# Side-chain edits to a minibinder against SecB

An exposed strand beside a helix poses a mixed chemical problem: a binder must satisfy backbone hydrogen bonds, cover hydrophobic side chains and accommodate nearby charges. Here that site belongs to the preprotein translocase subunit SecB from Micromonosporaceae, and the binder has 63 residues. All structures and binding changes are computed predictions, not measurements.

Target sequence: MTSKTVSSFAEFITLLSLKNVRVYEVSARRRDGFDTEEVPVDDGFSDLHVQQGISDEGFTFRARIEIRSERAIIRSDVAAIFEVAEEISRPPNEVLDEFAHEAGLPATMPYLRVYVQQAARLIGVSAPLIKHYWGSEMRQLEMRHDKPQDDEEDPEMLGQ

Starting binder: MIVKVIRENGKIYIIVEDDGNEIVKVFISEDEIRILPEYDDDDIAPPELVEKVLELVEEVLRE

Structure prediction before any mutation:
Amino acid sequence: MTSKTVSSFAEFITLLSLKNVRVYEVSARRRDGFDTEEVPVDDGFSDLHVQQGISDEGFTFRARIEIRSERAIIRSDVAAIFEVAEEISRPPNEVLDEFAHEAGLPATMPYLRVYVQQAARLIGVSAPLIKHYWGSEMRQLEMRHDKPQDDEEDPEMLGQ
Amino acid sequence: MIVKVIRENGKIYIIVEDDGNEIVKVFISEDEIRILPEYDDDDIAPPELVEKVLELVEEVLRE
């Protein structure tokens, strides 16, 4: 059987419809005031890992965020599952990069933000801290998209 | 759907079951909360369930 080759973002998006959102983790841990020097400022630091691919379920866009501040470590891990209208091969990386910015992150970031905010509340950490990190991280992600390893030593990321 | 709340040694465990399958596990301690939907290809907990679990956790913590 011949899989269709997708050559552009515009073509790719016409084949996709959002089917489901899947949650893998929502967690928060309060730091005991033995804050390490590695979290030096109120702005904190966060990492965003993105993984995307085609499987029997369709096209999956998974995003995991970890926010580390002087007061807490907070994690949220979700995926958007897209139904694909016909069988396709994996799109070129430039198409996938555009998809991540234009569709994948917009589909997952609202969930990531709400869960991070709610988990922070549950452990008694201020919500304003989360707002500062999210804006900055979106711009930094666009410059650091190749930082995480996609399918290797990270046991919390399934890689599949 | 059944929700089990287990309180033991200052920790709280919440297990959400559907048709006898554990679909969400929650761990709560003095300084940590972890909500872990049980990953199964066909039975992943949807966001609406996670939102209800978060509300339940908040209620448990108010006690």

Each variant is made from the running best, initially the starting binder. Edited residues belong to the binder, and the partners they touch belong to the target.

(1) E32K reverses the charge of strand residue Glu32, which lies against Arg29. With this edit, the binder is predicted to bind less readily. Lys32 keeps the contact, so the likely cost is trading a negative charge for a positive one beside the arginine.

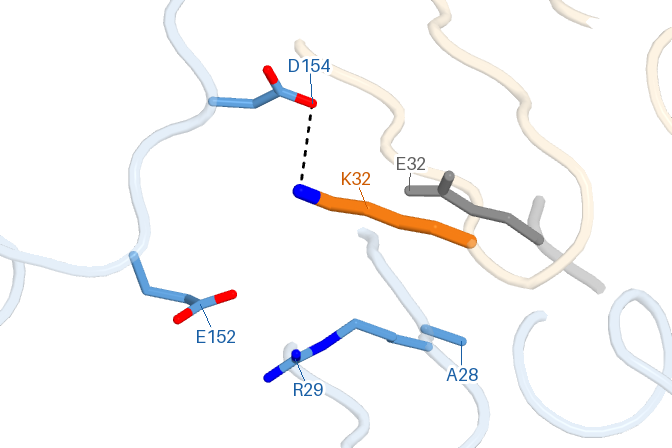
E32K, with the old side chain in gray, the new one in orange and target residues, including Ala28 and Arg29, in blue. Throughout, dashed lines are the polar contacts of just the one model drawn; some don't hold up in repeat predictions, and the text doesn't count them.

(2) E58L replaces helix residue Glu58, which forms a salt bridge with Arg121 and touches Leu122. In this binder, the edit reduces modelled binding. Leu58 retains only the Leu122 contact, and binder Asp31 stops resting on target Arg30. The lost salt bridge is the probable cause.

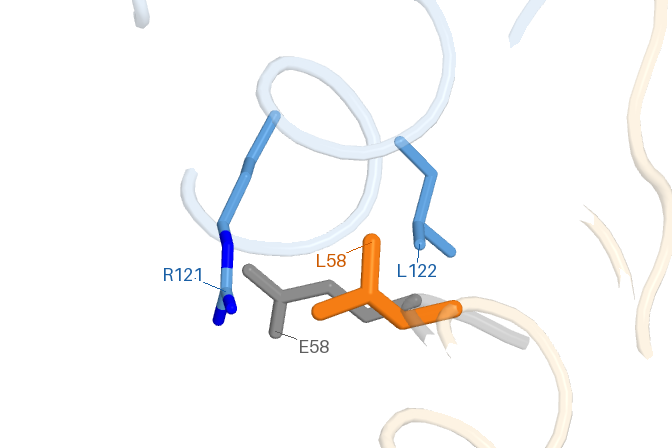
E58L beside target Arg121 and Leu122.

(3) Y39V, D41K and V57F alter Tyr39, a loop residue against Arg22 and Tyr24; Asp41, which grazes target Glu57; and helix residue Val57, against Leu122. Together they are expected to weaken the complex greatly. No reliable binding pose emerges, and no single edit can be blamed.

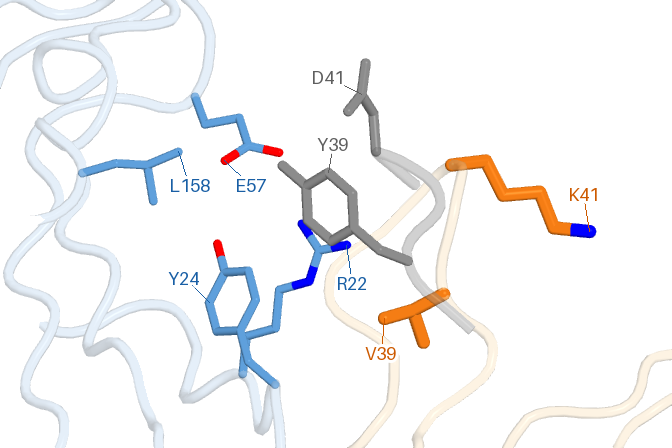
Y39V and D41K with target Arg22, Tyr24 and Glu57.

(4) Y39W enlarges the ring that meets Arg22 and Tyr24. The computed interface is likely about as good as that of the running best, which stays in place. Trp39 makes no lasting contact, suggesting that the tyrosine's contacts contribute little.

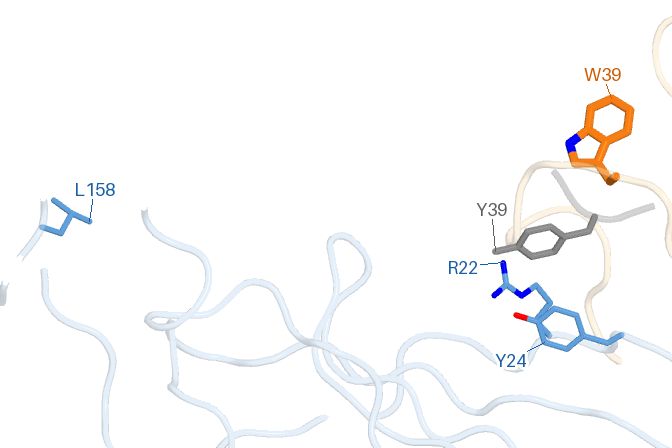
Y39W with target Arg22 and Tyr24.

(5) Y39E and D41Y replace the same tyrosine and the aspartate that brushes target Glu57. This variant is predicted to bind more strongly and becomes the running best. Glu39 touches Tyr24 and forms a salt bridge with Arg62, while Tyr41 finds no consistent partner. The charge pair may explain the gain, although neither edit is tested alone.

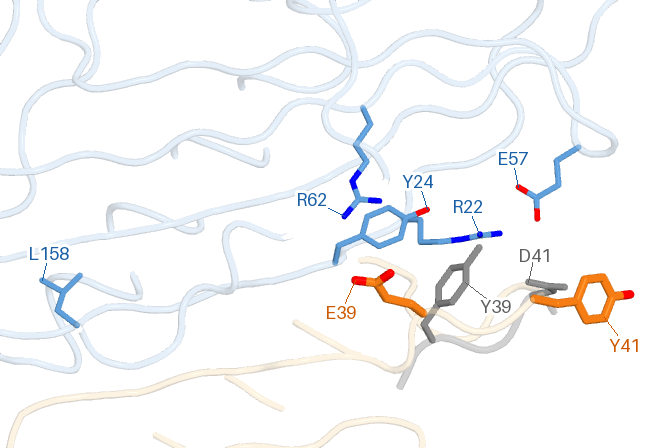
Y39E and D41Y with target Tyr24, Glu57 and Arg62.

(6) L36D puts a carboxylate in place of loop residue Leu36, which rests on Glu25. The modelled binder now binds far less readily. Asp36 only skims Tyr24, and binder Arg34 comes close to the like charge of target Arg75. Lost leucine packing and repulsion from Glu25 plausibly both contribute.

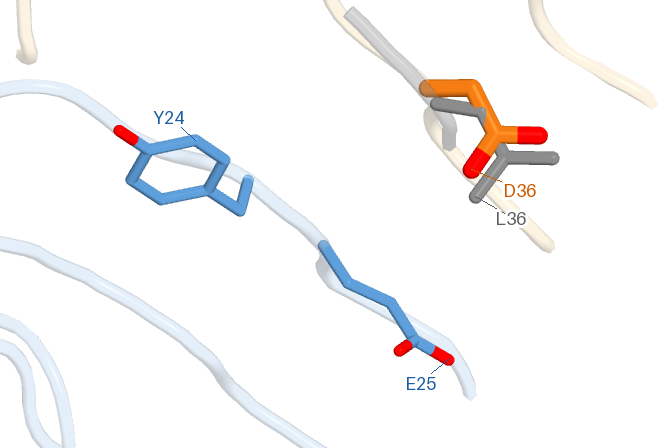
L36D beside target Tyr24 and Glu25.

(7) E32R and I33L change Glu32, next to Arg29, and Ile33, which pairs its backbone with Ala28 and contacts Leu122 and Ile123. In this binder, the pair sharply reduces predicted binding. The binder cannot be placed with confidence. As in variant 1, a positive charge beside Arg29 may be partly responsible.

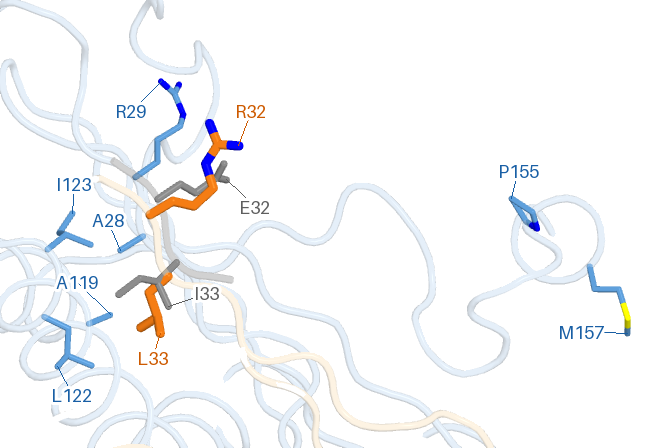
E32R and I33L with target Ala28, Arg29, Leu122 and Ile123.

(8) P37F replaces a loop proline lying against Val23 and Tyr24. The edit is expected to strengthen the complex and is carried forward. Phe37 keeps both contacts and adds a backbone hydrogen bond with Tyr24. Binder Pro46 also reaches target Val21 and Arg22, although some contacts elsewhere lapse. Proline lacks an amide hydrogen and restricts the backbone, so removing it probably eases pairing with the target strand.

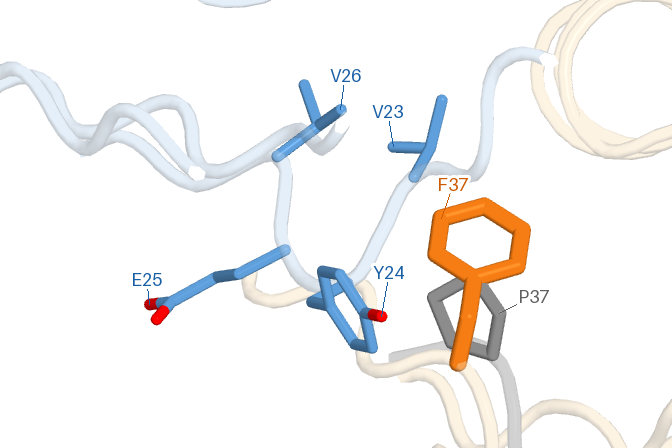
P37F along target Val23 to Val26.

(9) F27L, F37G and V50I alter Phe27, which has no stable target contact; Phe37, against Val23 and Tyr24; and helix residue Val50, against Val23 and Tyr115. The modelled interface is likely better than that of the running best, and all three edits are kept. Leu27 remains unengaged, Gly37 preserves the backbone bond, and Ile50 retains both partners. Binder Leu36 shifts to target Tyr24, and binder Asp42 engages target Tyr24 and Arg62. The ring at position 37 seems dispensable, but the gain cannot be assigned to one edit.

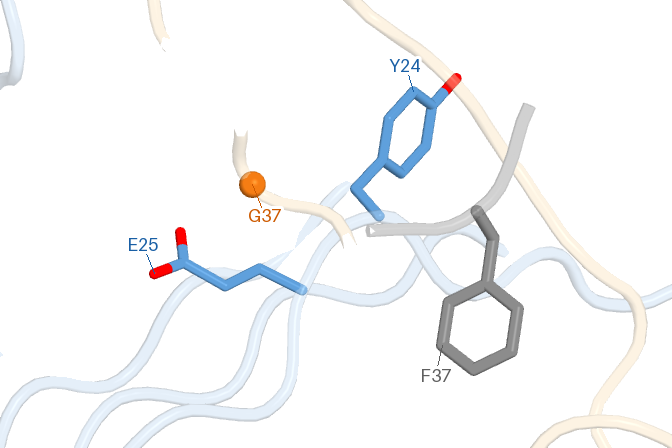
F37G near target Tyr24 and Glu25, with the earlier binder laid onto the variant's pose.

(10) E32Q and L36I neutralize the glutamate beside Arg29 and reshape the leucine on Tyr24. The variant is predicted to bind much more weakly than the running best. Gln32 hydrogen-bonds to Arg29, and Ile36 touches Tyr24 through Val26, pairing with the Val26 backbone. However, binder Gly37 loses its backbone bond and binder Asp42 its contacts, which may outweigh these additions.

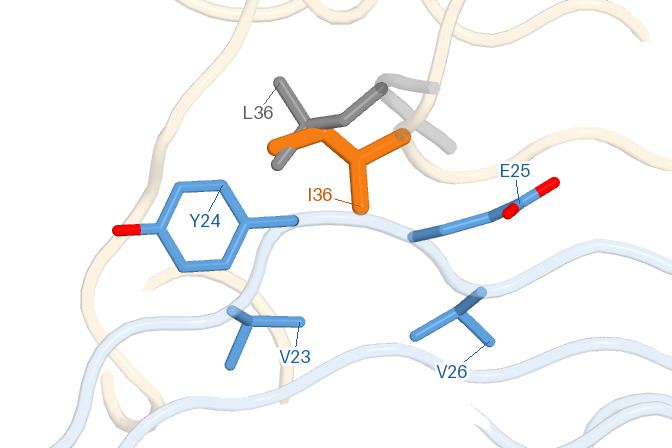
L36I along target Val23 to Val26.

(11) I33V shortens the strand side chain that meets Leu122 and Ile123. The binder is predicted to bind about as before, and the edit is not kept. Val33 loses Ile123 but retains Leu122 and the backbone bond with Ala28, which appear to suffice.

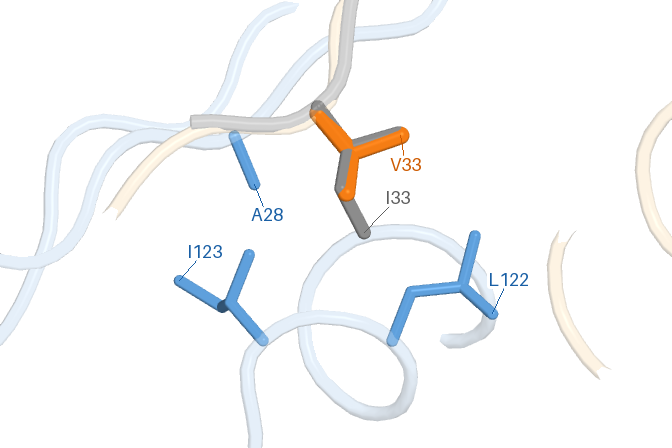
I33V with target Ala28, Leu122 and Ile123.

(12) I35M and V57F replace Ile35, which lies on Val26 and pairs with its backbone, and Val57, against Leu122. In this binder, the edits greatly reduce computed binding. No dependable pose is found. Variant 3 also contains V57F, so crowding near Leu122 is a reasonable but unproven explanation.

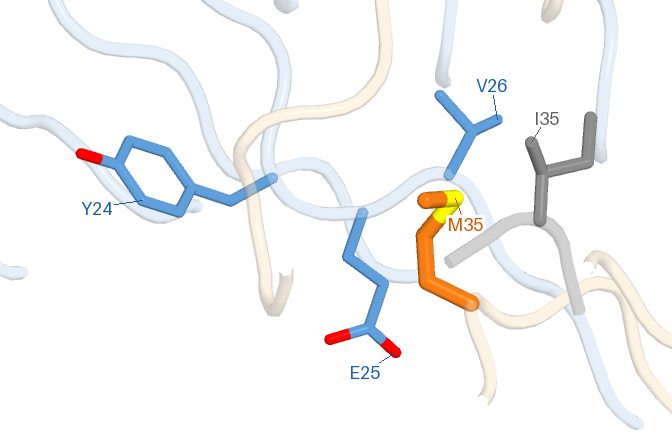
I35M near target Tyr24 to Val26, with the variant laid onto the earlier design's pose.

(13) E51I replaces a helix glutamate that has no regular target partner. The edit is expected to weaken the complex substantially. Ile51 now touches Tyr115, which also gains a hydrogen bond from the backbone of binder Pro47. These added contacts do not explain the loss.

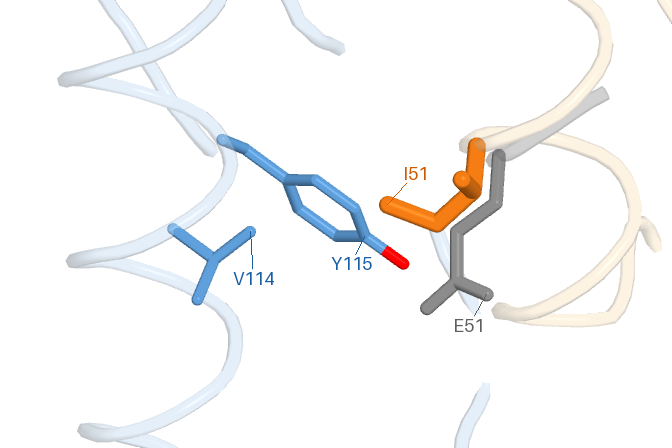
E51I beside target Val114 and Tyr115.

(14) I33L, A45G and E51L change Ile33, against Leu122 and Ile123; loop residue Ala45, backbone-paired with Val23; and the unengaged Glu51. The computed interface is likely worse than that of the running best. Leu33 exchanges Ile123 for Ala119, Gly45 keeps its pairing, and Leu51 reaches Tyr115. Binder Leu36 and Gly37 both release target Tyr24, a possible cause that cannot be traced to one edit.

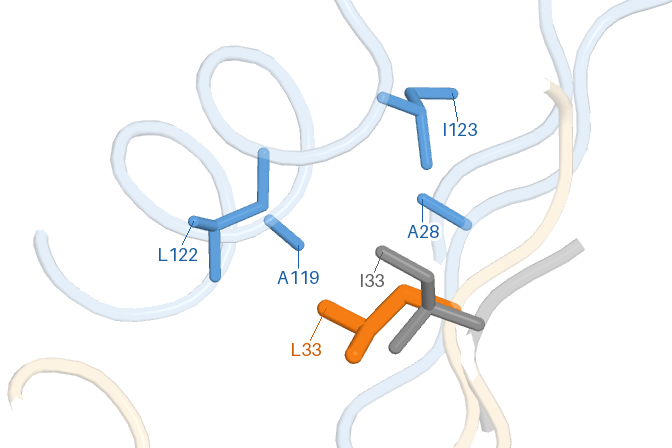
I33L with target Ala28, Ala119, Leu122 and Ile123.

(15) R34M, D42E and A45E alter strand residue Arg34, against Ser27; loop residue Asp42, which touches Tyr24 and forms a salt bridge with Arg62; and Ala45, paired with Val23. The variant is expected to show far weaker binding than the running best. Its placement is too uncertain for contacts to reveal why.

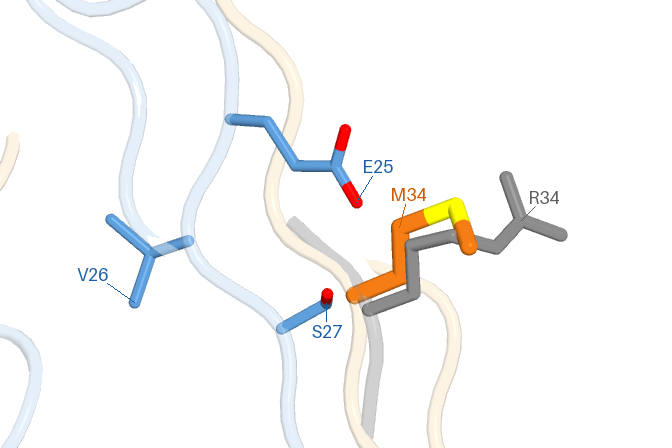
R34M with target Glu25, Val26 and Ser27.

(16) I44F introduces a ring where loop residue Ile44 meets Arg22 and Tyr24. The binder is now predicted to bind more readily, and the edit is retained. Phe44 has the same partners, while binder Asp42 loses its contacts with target Tyr24 and Arg62. A flat aromatic face may suit the arginine and tyrosine better than a branched chain does.

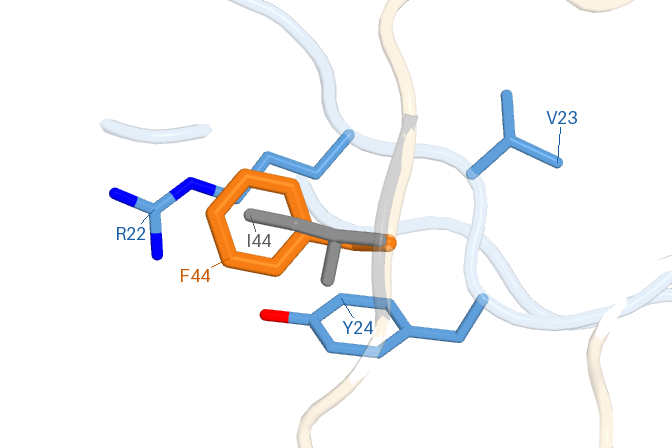
I44F with target Arg22, Val23 and Tyr24.

(17) L36R, E58S and L61F replace Leu36, on Tyr24; Glu58, on Arg121 and Leu122; and helix residue Leu61, on Leu122. In this binder, the combination reduces predicted binding. The pose shifts: Arg36 forms a salt bridge with Glu25, Phe61 keeps Leu122, and Ser58 hardly reaches the target. Binder Phe44 also leaves target Tyr24. Losing the Arg121 salt bridge may contribute, as in variant 2.

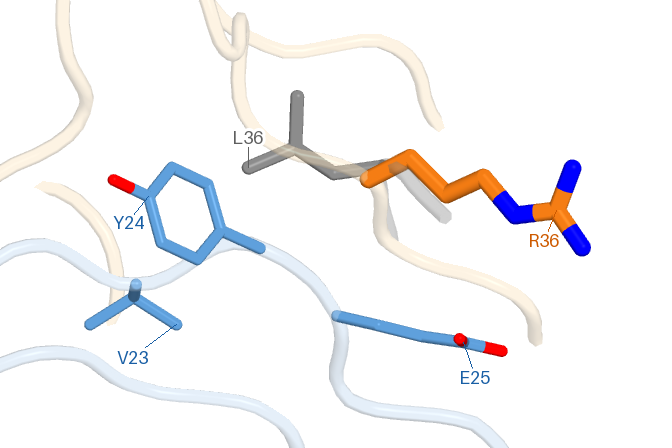
L36R with target Val23, Tyr24 and Glu25.

The overall best is variant 16, which carries F27L, P37G, Y39E, D41Y, I44F and V50I. Its interface is modelled with confidence, and its predicted binding is far better than that of the starting binder.

Final binder: MIVKVIRENGKIYIIVEDDGNEIVKVLISEDEIRILGEEDYDDFAPPELIEKVLELVEEVLRE

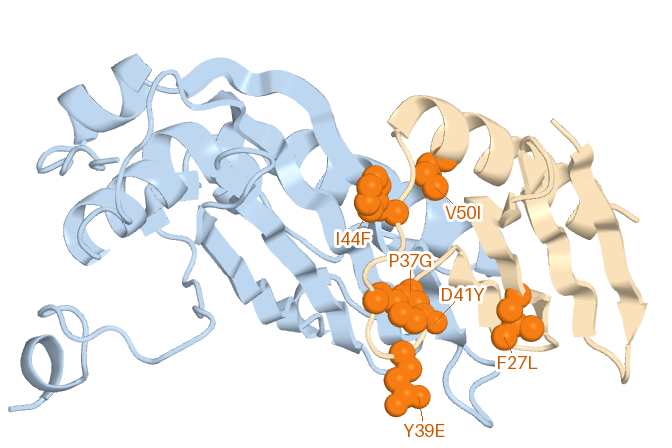
The final complex, with the target in pale blue, the binder in pale orange and side chains that differ from the start as orange spheres.

The predictions favor a binder that pairs along the target strand, with the backbones of binder residues 31, 33, 35, 37 and 45 bonding to target Arg30, Ala28, Val26, Tyr24 and Val23, respectively. Position 37 does better without proline, and position 44 prefers phenylalanine to isoleucine against target Arg22 and Tyr24. Glutamate suits positions 32 and 58, opposite target Arg29 and Arg121. It may also help at 39, although its salt bridge is absent from the final interface.

Hydrophobic binder residues cover the target helix: Pro47 meets Tyr111, Ile50 and Leu54 meet Tyr115, and Val57, Leu61 and either isoleucine or valine at 33 meet Leu122. The predictions disfavor lysine at 32, aspartate for leucine at 36, isoleucine at 51 and loss of the acid at 58. Leucine at 33 and phenylalanine at 57 are also suspect, though both appear only alongside other edits.